# A nanobody against region 4 of sigma-70

How does a binder grip a surface where oily and charged side chains sit next to one another? Nonpolar groups gain from being covered, while charged groups give up water only at a price. This site, on region 4 of sigma-70 from Anaerotignum, presented both kinds on a set of helices, and a nanobody had to accommodate them together.

The target sequence: MTLEELREAQKISRDIIKLLDEKDKAEAAGDLAEVERLYHDMRICNYKLRTIKAAIDRIPDLRIRTAAICRYLLDMSWRDVAQHLGQEETPDGIRAALERHIRKCGGMYDE

The starting nanobody: QVQLVESGGGSVQAGGSLRLSCAASGSTYSIRSMGWFRQAPGKEREGVAALATWILDTYYADSVKGRFTVSLDNAKNTVYLQMNSLKPEDTALYYCAASRKRSYDFLNPKLYDYWGQGTQVTVSA

Structure prediction before any mutation:
């Protein structure tokens, strides 16, 4: 798992979030056929994430694993990631820790 | 704002199956996850299975993985828990829950805003 793969996963996650916003609008309008179509599209996009999600799940350190999920699968800013993890975390601190972990272990987690 | 109604509980012998249903009504359009929790007498409420509606993923407690399946019927705003290969240790009051939060900790009961009243599942040896 590489930082490039994580950034690509983040782009796919943004697409899913956009589809979710569209689903909320369709549901509020009572357009149930469009809701089903949008869920189908979200499912297709989410399937592209299966390998990276498995690699993230194998990260043993809970703090690093949580940061990776929040940043790259939930598309949270580094500020929001740090706030989620607790008052002792800084955006730059958790980013550096995560990126160091990925570089150190990037070739050890097979697809 | 959101009402959750469970059904499908009952008594069954070990090795049997049950299917729980949870119908959601009210302002459901912004629900991000739905899940099943259980509480046996003298124990803490624990997460069993959850579905993240916004990323369309499912999550399971290790104790039920491979035996239980959570699913969603969007048209009916209904989440299901198919429970197979039931064991006496699965005996508990089962609760449906829903959250409007995008979160990763789907089996944590503290992250859920709305709760049903529960349905009893009893598994005899």
């Amino acid at each position: 798992m590489t930082l490039e793969e994580l950034r690509e996963a983040q782009k796919i996650s943004r697409d899913i979030i956009k589809l979710l916003d569209e689903k909320d609008k369709a549901e509020a309008a009572g357009d149930l056929a469009e809701v089903e179509r949008l869920y189908h599209d979200m499912r297709i996009c989410n399937y592209k994430l299966r390998t990276i999600k498995a690699a993230i799940d194998r990260i043993p350190d809970l703090r690093i694993r949580t940061a990776a999920i929040c940043r790259y699968l939930l598309d949270m800013s580094w500020r929001d990631v740090a706030q989620h993890l607790g008052q002792e975390e800084t955006p730059d601190g958790i980013r550096a820790a995560l990126e160091r972990h990925i570089r150190k272990c990037g070739g050890m987690y097979d697809e | 704002q959101v009402q959750l109604v469970e059904s499908g509980g009952g008594s069954v012998q070990a090795g049997g199956s049950l299917r729980l249903s949870c119908a959601a009504s009210g302002s459901t359009y912004s629900i991000r996850s739905m899940g099943w929790f259980r509480q046996a007498p003298g124990k803490e409420r624990e997460g069993v299975a959850a579905l993240a509606t916004w990323i369309l993923d499912t999550y399971y407690a290790d104790s039920v993985k491979g035996r239980f399946t959570v699913s969603l019927d969007n048209a009916k705003n209904t989440v299901y828990l198919q429970m197979n290969s039931l064991k006496p240790e699965d005996t508990a009051l089962y609760y449906c829950a829903a959250s409007r939060k995008r979160s990763y900790d789907f089996l944590n009961p503290k992250l859920y805003d709305y709760w049903g009243q529960g349905t009893q599942v009893t598994v005899s040896a």

All the structures and binding outcomes here were computational estimates, and none was measured. Residues are numbered sequentially along each chain, without an antibody numbering scheme.

At the outset, the binder's CDR1 lay beside target K23, D24 and E27. Its CDR2 reached target L20, R43, N46 and K53, and its CDR3 met target residues including I17, L74 and H84. Each variant was built on, and compared with, the best design so far, which I'll call the template. Replacements always refer to the binder.

## CDR2 beside target K53, L73 and L74

Following D57L+D113G, predicted binding to the target was enhanced. The binder's D57, in CDR2, had formed a hydrogen bond with target N46 and a salt bridge with target K53. Leucine gave these up and rested against target L73 and L74. The pose shifted, bringing binder I55 onto target L49 and letting binder S30 hydrogen-bond to target D24.

Position 113, in CDR3, had no lasting contact before or after. Covering nonpolar surface was a plausible source of the gain, but this variant could not separate the two replacements. Both entered the template.

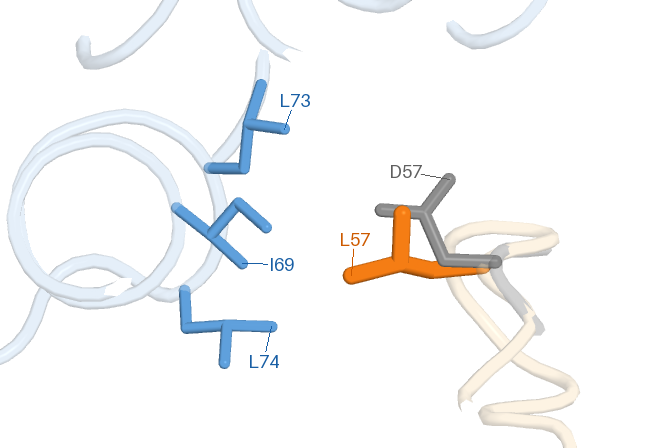
D57L near target I69, L73 and L74, with the old binder laid onto the new pose, the old side chain gray, the new one orange and target residues blue. Only one of the repeated predictions is pictured each time, with dashes for its possible hydrogen bonds; the text counts only contacts that most of the models share.

Put simply, L57E was predicted to make this binder stick less tightly. Glutamate restored the salt bridge to target K53 and still lay against target L73 and L74, as well as I69, while binder I55 lost target L49. The bridge perhaps failed to repay the cost of holding a charge beside nonpolar groups. Leucine stayed.

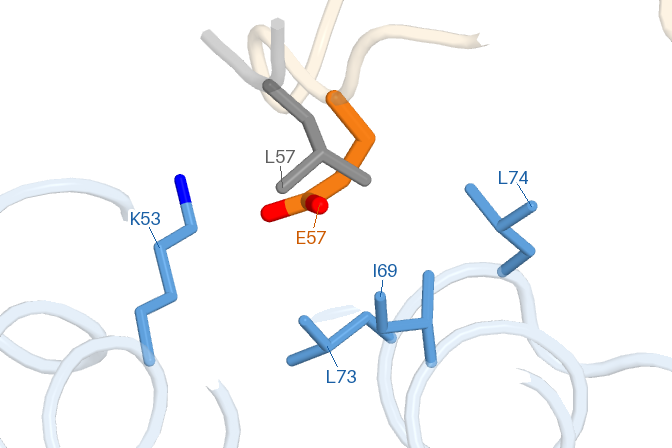
L57E with target K53, I69, L73 and L74.

The L57E+L111E pair reduced computed affinity for the target. Here the pose moved, and the binder's E57 paired with target K53 while leaving target L73 and L74. Binder W54 lost its contact with target I17 and its backbone hydrogen bond to target N46. Position 111, in CDR3, made no steady contact as either residue, and since L57E had been unfavorable alone, the share of L111E was unclear. Neither was kept.

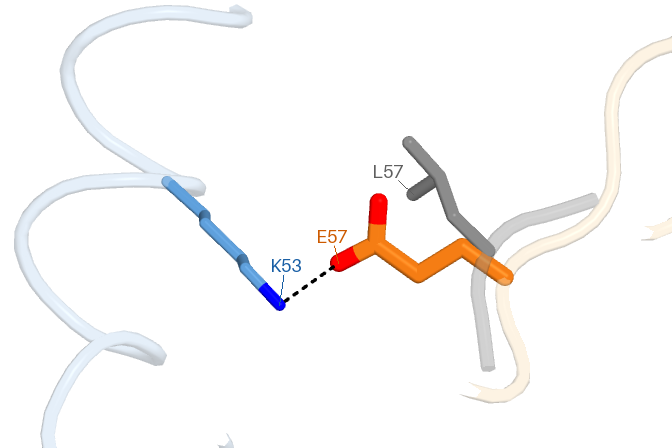
L57E beside target K53, with the old binder laid onto the new pose.

## Around target D24 and L74

With S30Y, the modelled hold of the binder on the target was essentially unchanged. In CDR1, serine had hydrogen-bonded to target D24, and tyrosine leaned against that residue instead. Trading a small polar contact for a broader one apparently came out even, and the template kept serine.

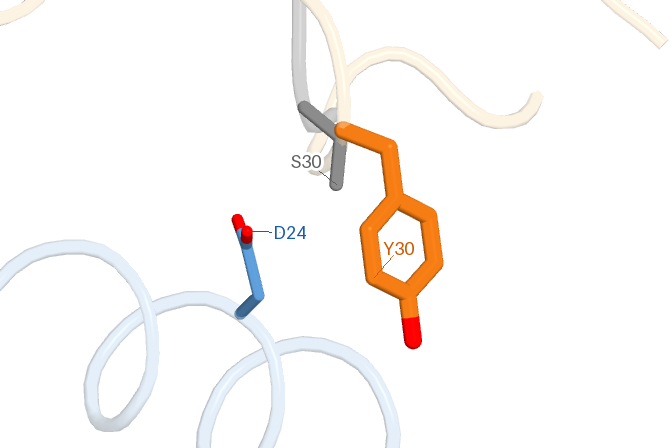
S30Y next to target D24.

Introduce F106W, and what you got was no real shift in predicted binding. Both rings at this CDR3 position sat against target L74. Elsewhere, binder Y29 gained a backbone hydrogen bond to target K23, and binder S30 lost its bond to target D24. The larger ring found no additional partner, so phenylalanine seemed sufficient and was retained.

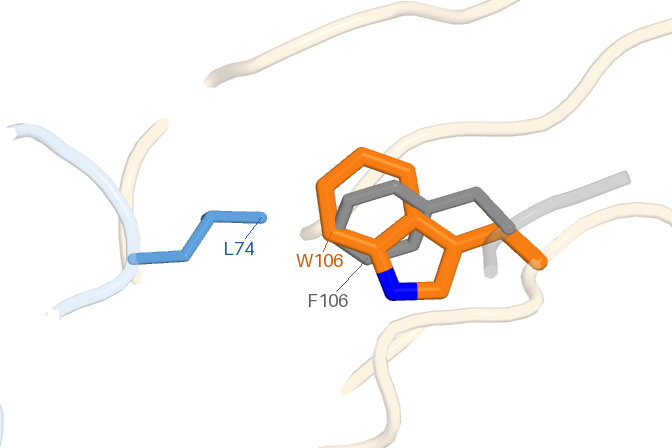
F106W against target L74.

Following I55Y, computed binding was sharply reduced. The binder's I55, in CDR2, had nestled against target L49 and L73, with a backbone hydrogen bond to target K53. Tyrosine kept that bond, touched target S13, I16, L73 and L74, and hydrogen-bonded to the backbone of S13 and L73.

That sounds like a richer interface. But the contact with target L49 disappeared, binder W54 lost target I17, and binder L56 lost target N46. I would infer that the bulky ring fitted at its neighbors' expense. Isoleucine stayed.

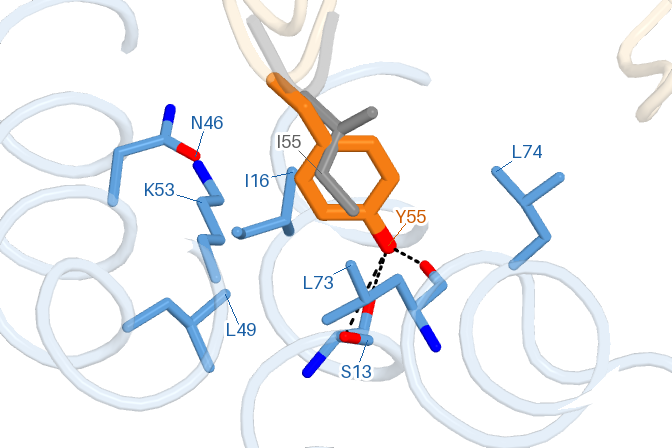
I55Y among target S13, I16, L49, K53, L73 and L74.

Put simply, R32H left this binder predicted to stick about as before. Arginine, in CDR1, had covered target L20 and formed a salt bridge with target D24. Histidine also covered L20 and offered D24 a hydrogen bond, suggesting that a full positive charge was dispensable here. Binder R102 meanwhile exchanged its contact with target I17 for a salt bridge with target D21. The replacement was not adopted.

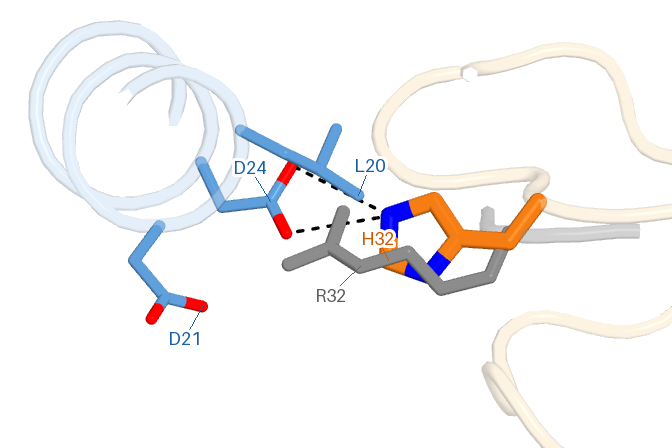
R32H near target L20, D21 and D24.

The S30R replacement was roughly neutral with respect to predicted affinity. Arginine lay along target D24 and turned serine's hydrogen bond into a salt bridge, with no evident benefit. Serine, tyrosine and arginine had now performed alike, perhaps because water competed well for this aspartate. The template remained as it was.

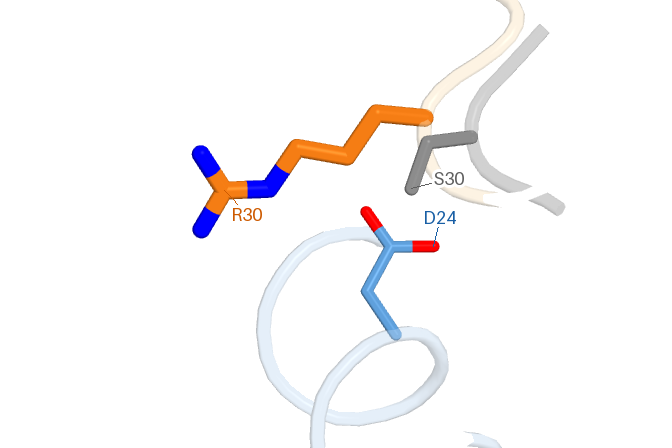
S30R beside target D24.

## CDR3 and the helical face

With R100T, the binder's computed hold on the target tightened. Neither arginine nor threonine at this CDR3 position made steady contact with the target. The visible differences were in CDR1, where binder Y29 gained a backbone hydrogen bond to target K23 and settled against target V35 and Y39, while binder S30 let go of target D24. An indirect effect on loop shape or charge was possible, but the contacts did not establish a cause. R100T joined the template.

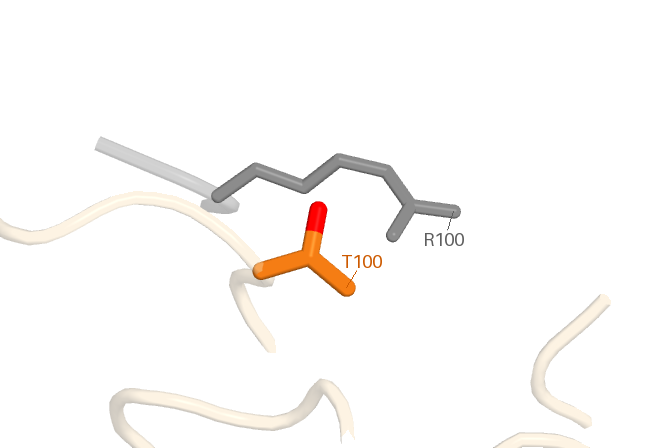
R100T, with no target residue close enough to be drawn.

Introduce L57S, and the result was a steep decline in predicted binding. The binder's leucine had spanned target K53, L73 and L74, whereas serine only grazed L73, and a new contact between binder Y59 and target I69 did not compensate. Since serine carries no charge, simply avoiding an acid at 57 was evidently not enough. Nonpolar bulk seemed to matter, and leucine was retained.

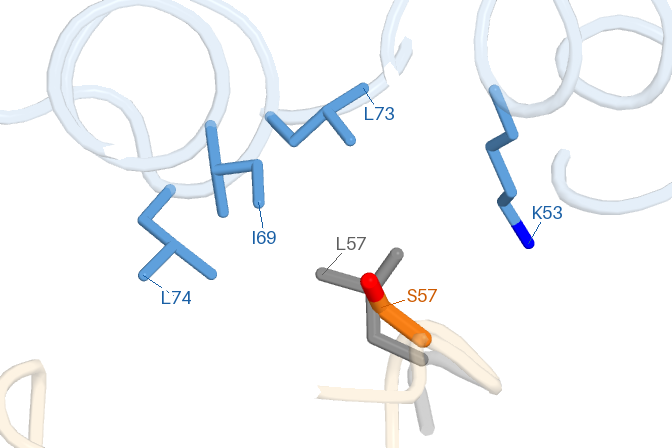
L57S with target K53, I69, L73 and L74.

Following Y29T, modelled binding to the target was enhanced. Tyrosine, in CDR1, had lain against target V35 and Y39, with backbone hydrogen bonds to target K23 and Y39. Threonine kept only the bond to K23 and added one to target E27, a natural partner for a hydroxyl.

CDR2 adjusted too. Binder I55 reached target I16, binder L56 made a backbone hydrogen bond to target K53, and binder Y59 bonded to target T66, although binder L57 drew back from target K53 and L73. The smaller residue may have let the whole nanobody sit better. Y29T was carried forward.

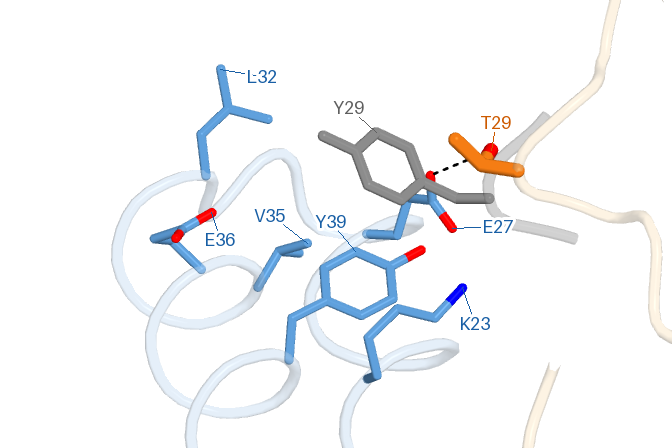
Y29T near target K23, E27, V35 and Y39.

Put simply, I55T was predicted to make this binder stick far less tightly. Isoleucine had been lodged among target I16, L49 and L73. The variant yielded no reliable pose, so there were no new contacts to interpret. Threonine is branched like isoleucine but shorter and polar, which plausibly suited those neighbors poorly. It was set aside.

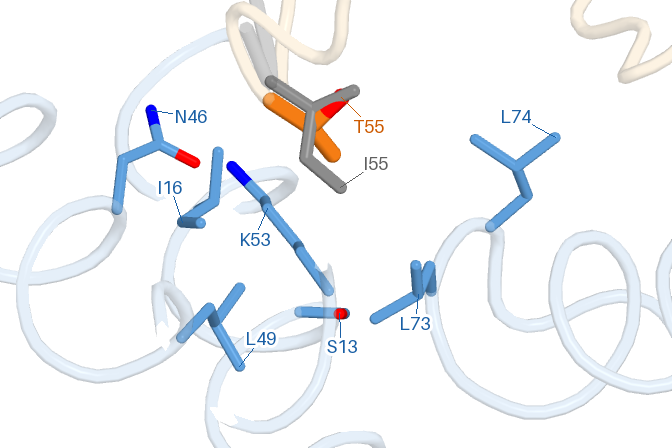
I55T, in an uncertain pose, near target I16, L49, K53 and L73.

## CDR3 beside target H84 and D21

The Y104P replacement enhanced predicted affinity for the target. Tyrosine had rested on target M76 and H84, and the much smaller proline did the same. Next door, binder D105 went from merely touching target H84 to hydrogen-bonding with it. Proline restricts the backbone, so it may have held CDR3 in a shape suited to that bond. It became part of the template.

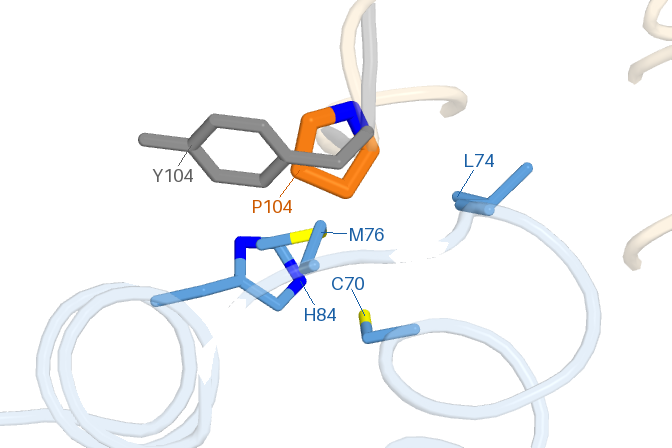
Y104P with target C70, L74, M76 and H84.

With R102Y, the modelled hold on the target loosened greatly. Arginine, in CDR3, had formed a salt bridge with target D21, whereas tyrosine hydrogen-bonded to the backbone of target L74. Binder W54 also lost target I17, and binder I55 lost target I16. Both the missing charge pair and the disturbed CDR2 packing could have contributed. Arginine stayed.

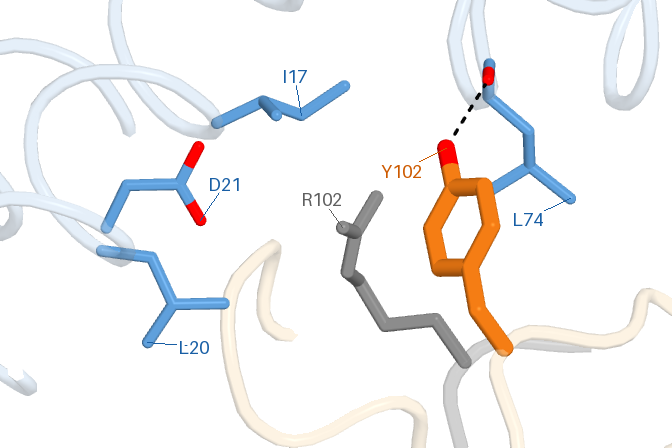
R102Y among target I17, L20, D21 and L74.

## CDR2 among target I16, L49 and L73

Introduce I55E, and what you got was a large decline in computed binding. Glutamate abandoned target I16, L49 and L73 and only brushed target N46 and K53, while binder W54 lost target I17 and L74. A carboxylate is costly to bury among hydrocarbons, which probably explained its withdrawal. The template kept isoleucine.

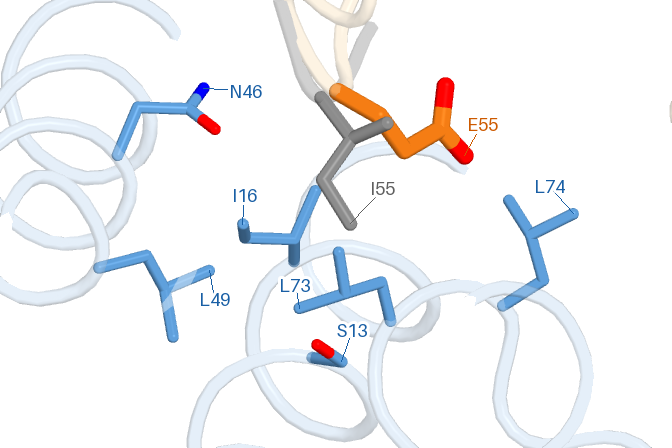
I55E near target I16, N46, L49, L73 and L74.

Following I55T, now on the template containing P104, predicted binding was greatly reduced. This time there was a pose to inspect. Threonine made a backbone hydrogen bond to target N46 but none of isoleucine's nonpolar contacts, and binder L56 lost target N46 and K53. Taken with tyrosine and glutamate, this suggested that position 55 needed both the right size and a nonpolar surface. Isoleucine remained.

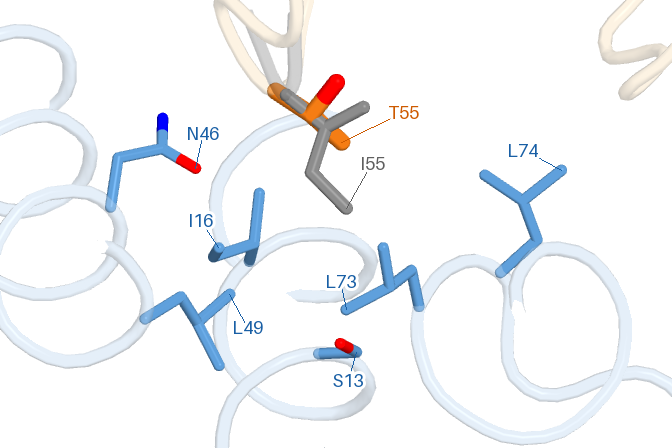
I55T with target I16, N46, L49 and L73.

Put simply, L56E was expected to make this binder stick less tightly. Glutamate still touched target N46, as leucine had, but the backbone hydrogen bond to target K53 was gone. The pose shifted, with binder T29 losing its bonds to target K23 and E27 and binder R32 leaving target L20. The new charge found no salt bridge and may have unsettled the wider fit, so it was not kept.

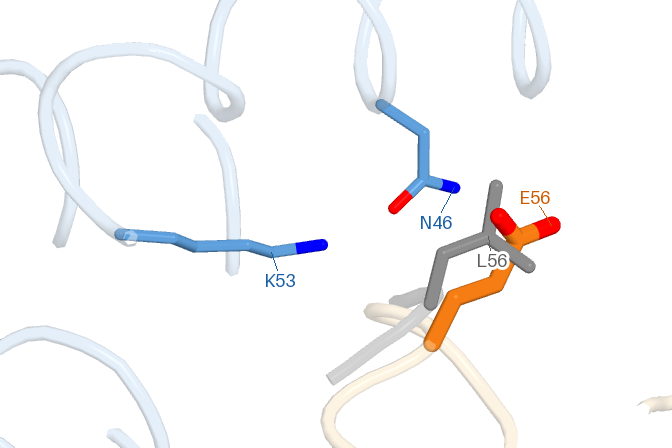
L56E beside target N46 and K53.

The T29V+W54D pair greatly reduced predicted affinity. In CDR1, valine touched target D24 and E27 but lacked threonine's hydrogen bonds to target K23 and E27. In CDR2, tryptophan had spread across target I16, I17, L20 and L74, and aspartate retained only L20 and the backbone hydrogen bond to target N46. Losing that broad cover was a likely cost, though neither replacement was tested alone. Both were discarded.

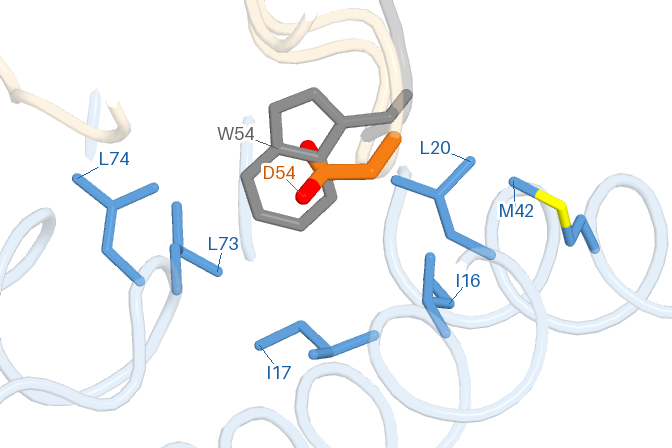
W54D among target I16, I17, L20, M42, L73 and L74.

With L57D, the computed hold on the target loosened greatly. In this template, the binder's leucine only lightly touched target I69, L73 and L74. Aspartate turned to target K53 and formed a salt bridge, while binder T29 lost its hydrogen bonds and binder W54 lost target I16. Leucine's value may therefore have lain partly in supporting the overall pose. This reversal also supported a role for D57L in the original paired gain, and leucine stayed.

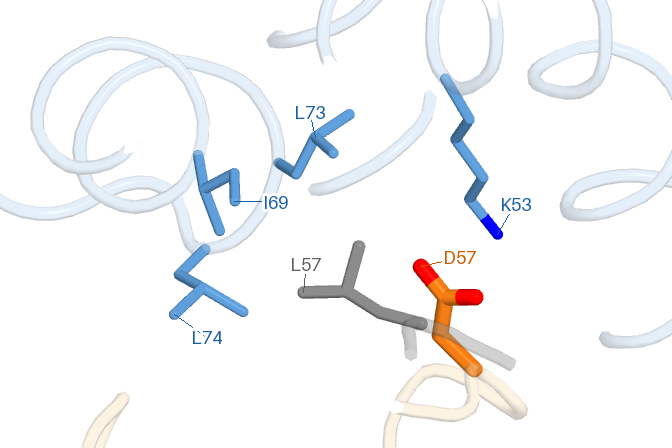
L57D with target K53, I69, L73 and L74.

## What the target wants

The best design was the template completed by Y104P, carrying Y29T+D57L+R100T+Y104P+D113G. It was predicted to bind far better than the starting nanobody, and its modelled interface was a confident one.

The final sequence: QVQLVESGGGSVQAGGSLRLSCAASGSTTSIRSMGWFRQAPGKEREGVAALATWILLTYYADSVKGRFTVSLDNAKNTVYLQMNSLKPEDTALYYCAASTKRSPDFLNPKLYGYWGQGTQVTVSA

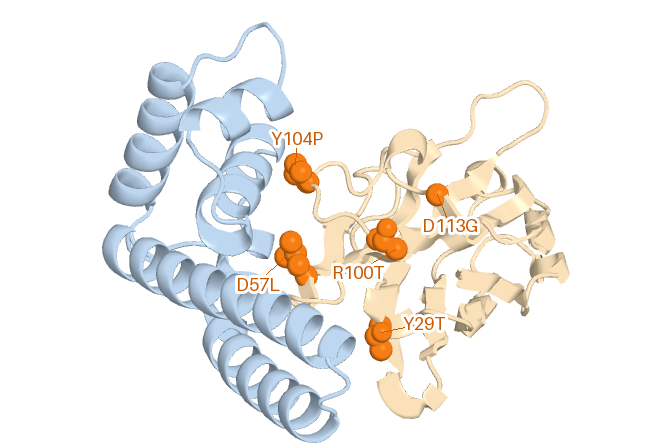
The whole final complex, with the target pale blue, the binder pale orange and side chains that differ from the start shown as orange spheres.

The predictions favored a nonpolar center built from the binder's CDR2: a broad ring at 54 over target I16, I17, L20 and L74, isoleucine at 55 among target I16, L49 and L73, and leucines at 56 and 57. The binder's F106 added cover on target L74.

Around that center, they favored specific polar partners: binder T29 for target K23 and E27, binder R102 for target D21, and a compact proline at binder 104 beside the bond from binder D105 to target H84. Binder Y59 bonded to target T66, and the framework's D62 and K65 paired with target R65 and D57 respectively, though none of these was varied. Threonine was preferred to arginine at binder 100 for unclear reasons, while binder positions 30, 32 and 106 tolerated the alternatives tried.

The predictions argued against acids at binder positions 55 to 57, even where a salt bridge to target K53 could form. They also disfavored small polar residues at 55 or 57, and tyrosine at 55 or 102. Above all, they favored keeping the target's nonpolar patch covered by side chains that fitted it.